Holding on to a protein surface that mixes hydrocarbon with charge is a problem of chemical matching: a binder has to cover the greasy parts without stranding polar groups away from water. The surface here belongs to an antitermination protein from Gilliamella, and its helices set leucine and isoleucine among asparagine, histidine and lysine. All structures and outcomes below are computed, and none comes from an assay.

Target sequence: MLLEYAITMVDPKSVNLLFTASTTKGQFTKSDVMVSLGILQSRCPFGLSLILAKYQKDKSSRERALSILKQECSASIPYHVRKTASKKLNLVIHTLCNLVINDYSRTADTVILPCRCRGRGLVNGNVCTRCHGNGIRRISSVKIYNLMIGILDIEKTAWVRYWKPFYDELISKCEAAESEAAKEFKKITD

Starting 65-residue minibinder: MSEEERERIARARREELARIVFAPPGQLPTNPEDRAIYEEYLANKETMSKEEFTALMERAERIYQ

In the starting model, the binder's helix 1 lays L17, I20 and V21 against target residues including L91, L99, L147 and I151, while helix 3 meets the target around K88, N90 and H94. Each candidate makes one substitution in the template, meaning the best design so far.

## Q27I

What happens when Q27I puts a branched hydrocarbon in a binder loop? Predicted affinity is essentially unchanged, and the template stays. Glutamine hydrogen-bonds to and packs against the target's K59, whereas isoleucine finds no lasting partner. That contact therefore seems dispensable in this design.

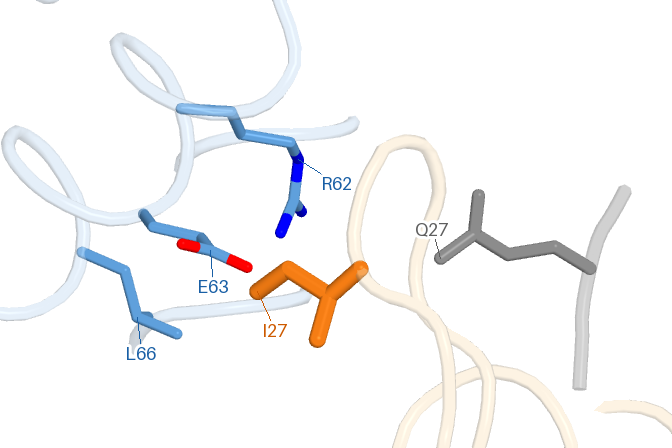
Q27I near target R62, E63 and L66, with the old binder overlaid on the new pose (old side chain gray, new one orange, target residues blue). These views use one predicted model apiece and draw its polar contacts as dashes; some don't hold up in repeat predictions, and the text doesn't count them.

## V21L

How does helix 1 respond to the extra carbon of V21L? Predicted affinity falls sharply. Valine rests against the target's L91 and T95, with a backbone hydrogen bond to H94. With leucine, the binder cannot be placed reliably, so the site may be particular about shape even among hydrophobic residues.

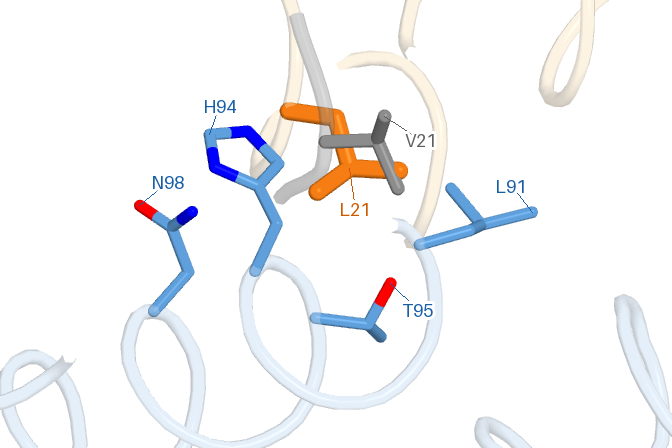
V21L beside target L91, H94, T95 and N98.

## Y64T

What does Y64T do near the end of helix 3? The modelled interface improves, and this candidate becomes the template. Tyrosine lay against the target's N90, L91 and H94 and hydrogen-bonded to the histidine; threonine keeps only the packing against H94.

The binder also shifts. Its L17 leaves target G150 and I151 for T95 and L99, its I20 reaches N102, and its V21 parts from L91. Removing the bulky ring plausibly lets helix 1 settle into a better position.

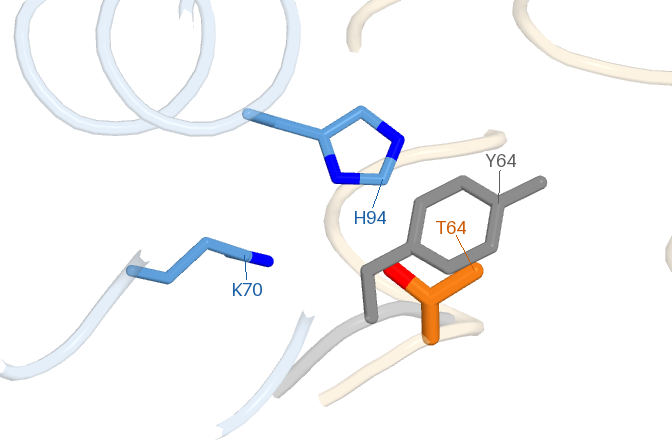
Y64T with target K70 and H94, the old binder overlaid on the new pose.

## K50L

How does K50L, which swaps charge for hydrocarbon in helix 3, fare? It underperforms badly in silico. Lysine hydrogen-bonds to the backbone of target I149 and forms a salt bridge with D153. Leucine can do neither, and no dependable pose emerges. This spot probably calls for a polar group.

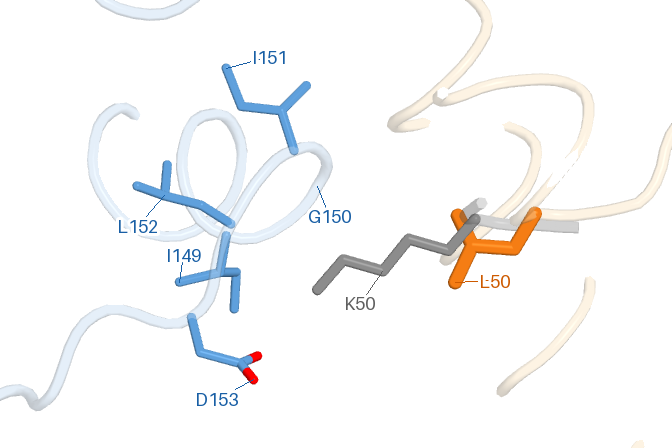
K50L beside the target stretch from I149 to D153.

## V21A

What follows when V21A shortens this helix 1 side chain? Predicted affinity is far lower. In the shifted template, valine leans on the target's N98, while the alanine version has no convincing placement. Since leucine also did poorly on the earlier template, valine's size and branching appear to matter.

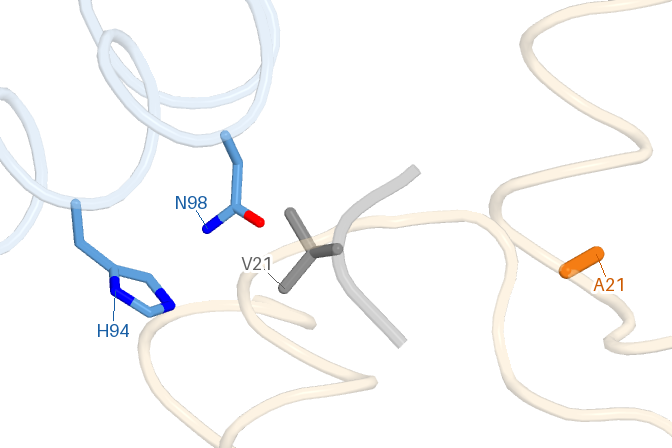
V21A overlaid on the earlier design's pose, near target H94 and N98.

## I20Y

What does the aromatic ring of I20Y bring to helix 1? The modelled interface deteriorates severely. Isoleucine fits against target N98, L99 and N102. Tyrosine gives up N98, keeps the others, reaches I139 and L147, and adds a backbone hydrogen bond to N102; the binder's M57 also meets target L91. These added contacts do not explain the decline, though the ring may be an awkward fit.

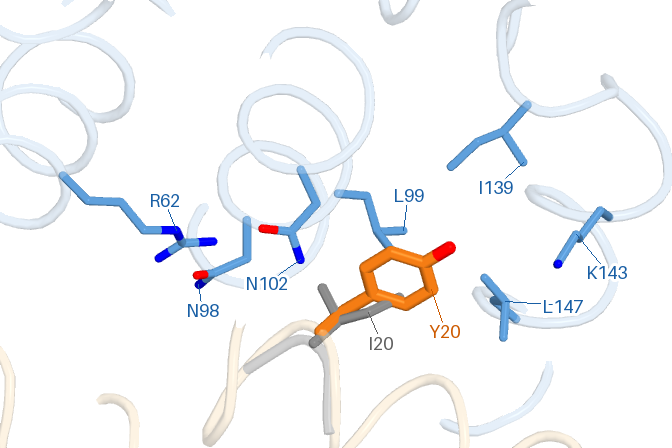
I20Y among target R62, N98, L99, N102, I139, K143 and L147.

## I20A

And what of a small residue at the same position, I20A? Predicted affinity falls steeply. The packing against target N98, L99 and N102 disappears. A backbone hydrogen bond to N102 and another bond from binder R13 to target N146 evidently do not compensate. Together with tyrosine, this suggests a site suited to a medium-sized aliphatic group.

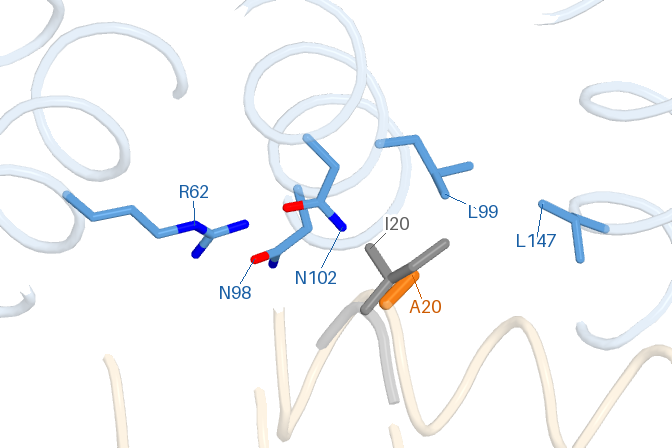
I20A among target R62, N98, L99, N102 and L147.

## F53K

What is the effect of F53K, an amine in place of a ring on helix 3? The candidate underperforms by a wide margin in silico. Phenylalanine covers the target's I151, and with lysine the binding position becomes uncertain. A charged group is probably poor company for that hydrocarbon surface.

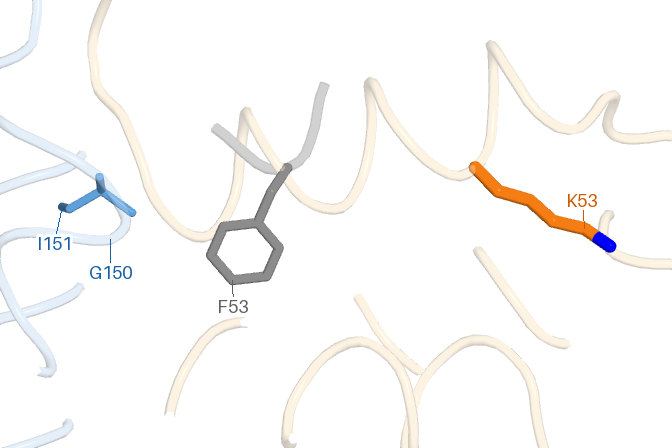
F53K overlaid on the earlier design's pose, near target G150 and I151.

## E58Y

How does helix 3 take the change from acid to aromatic in E58Y? Predicted affinity is much lower. Both glutamate and tyrosine lie against the target's L91, so the contacts leave the result unexplained. The negative charge may suit the nearby target lysines, but that is conjecture.

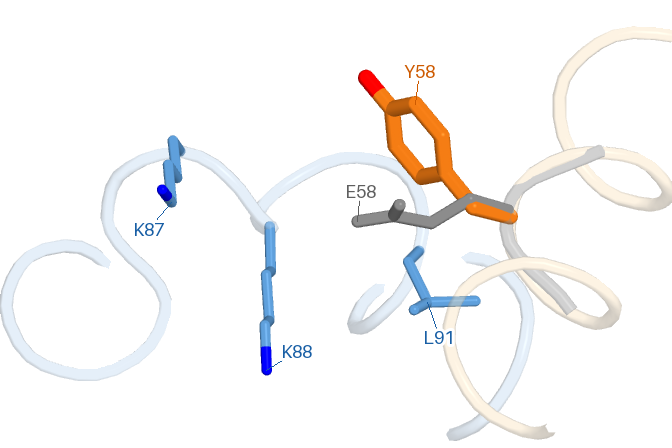
E58Y near target K87, K88 and L91.

## K50P

Where does K50P leave the design? The modelled interface deteriorates drastically, with no trustworthy pose. Proline cannot reproduce lysine's hydrogen bond to the backbone of target I149 or its salt bridge with D153. Like leucine it lacks a polar tip, and it may disturb helix 3 as well.

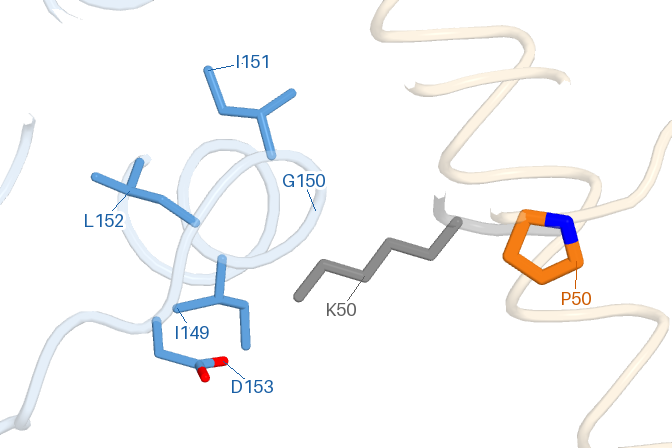
K50P beside target I149, G150, I151, L152 and D153.

## E61R

What comes of reversing a charge in helix 3 with E61R? Predicted affinity falls a long way. Glutamate sits against target N90 and H94. Arginine keeps N90 but leaves H94, packing against K87 and L91 and hydrogen-bonding to the K87 backbone.

On the binder's helix 1, V21 picks up target H94, L17 trades T95 and L99 for G150, and I20 loses N102. This partly undoes the rearrangement seen with Y64T, which may account for the loss.

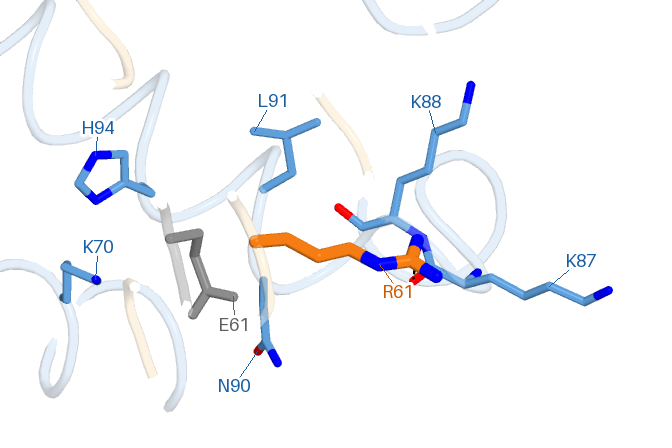
E61R among target K70, K87, K88, N90, L91 and H94.

## F22M

Does the model respond to F22M, a flexible chain replacing a ring in helix 1? Predicted affinity is far lower, and the binder has no reliable placement. Phenylalanine only grazes the target's K59, so direct contact hardly explains this. The ring might instead support the binder's own fold.

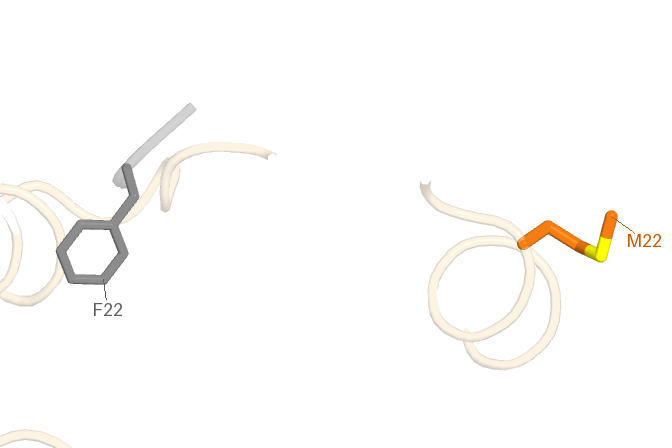
F22M overlaid on the earlier design's pose, with no target residue close enough to draw.

## P25F

What happens when P25F places an aromatic ring in the loop after helix 1? Predicted affinity rises, and the substitution joins Y64T in the template. Proline had no persistent contact, whereas phenylalanine nestles against target A53, K57, K59 and R62. The binder's P24 now touches K59 too, and the backbone of its Q27 hydrogen-bonds to that lysine. Lysine and arginine have long hydrocarbon stems beneath their charges, which likely make a good bed for the ring.

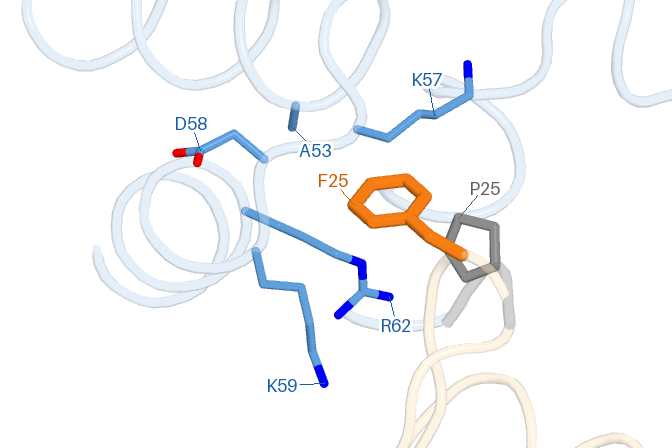
P25F among target A53, K57, D58, K59 and R62.

## K50Q

How does a neutral amide perform in helix 3, with K50Q? Predicted affinity holds about level, so the template keeps lysine. Glutamine gives up the bonds to target I149 and D153 and rests against G150, while binder M57 loses touch with target I151. The salt bridge thus looks optional. Set beside leucine and proline, the result points to a need for a polar, helix-compatible residue.

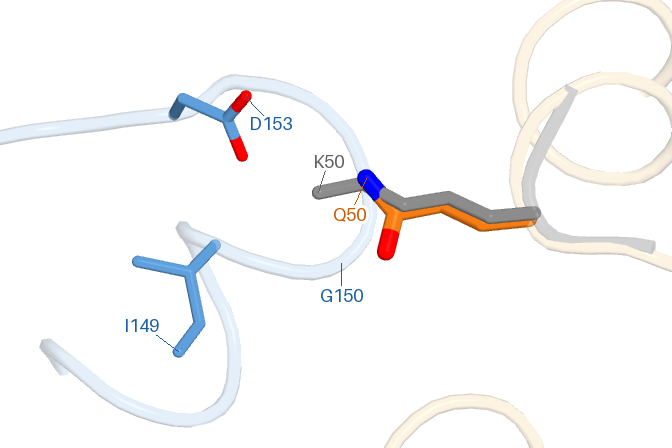
K50Q near target I149, G150 and D153.

## M57E

What does an acid introduced by M57E do on helix 3? The modelled interface deteriorates greatly. Methionine lies against the target's I151, and the glutamate version yields no credible pose. As with F53K, putting charge beside this isoleucine seems costly.

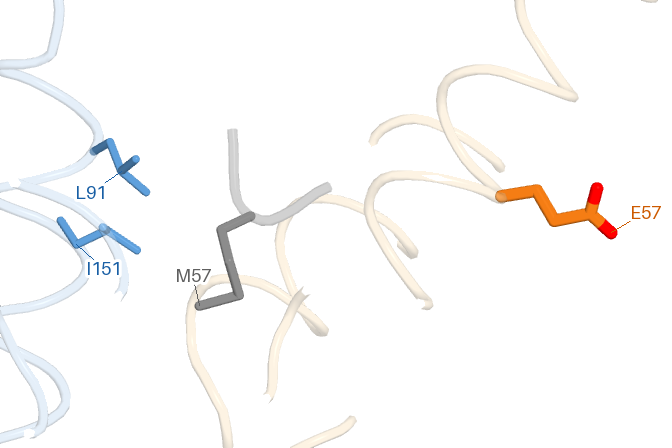
M57E overlaid on the earlier design's pose, near target L91 and I151.

## The resulting design

The best design carries Y64T and P25F. Its predicted affinity is far higher than that of the starting binder, and its interface is modelled with confidence.

Final sequence: MSEEERERIARARREELARIVFAPFGQLPTNPEDRAIYEEYLANKETMSKEEFTALMERAERITQ

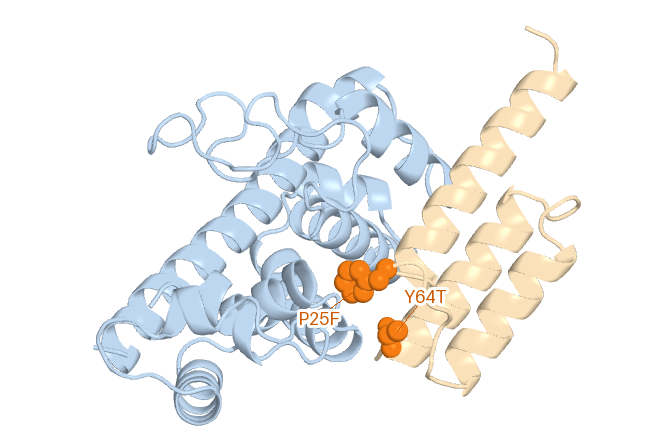
The final complex, with the target pale blue, the binder pale orange and the side chains that differ from the start as orange spheres.

## What this target wants

The predictions favor a closely fitted aliphatic center on the binder's helix 1: L17 against target T95, L99 and L147, I20 against N98, L99 and N102, and V21 against N98. At positions 20 and 21, both larger and smaller replacements are disfavored. Binder E16 borders this center with a modelled salt bridge to target K143, though it was never varied.

In the loop, the predictions favor an aromatic residue at binder position 25, lying on target A53, K57, K59 and R62, while position 27 appears more permissive. The nearby F22 is worth keeping despite its scant contact.

On helix 3, they favor hydrophobic F53 and M57 over target I151, lysine or glutamine at 50, glutamate at 58 and 61, and a compact threonine at 64 beside target H94. They argue against charge facing I151, leucine or proline at 50, tyrosine at 58 and arginine at 61.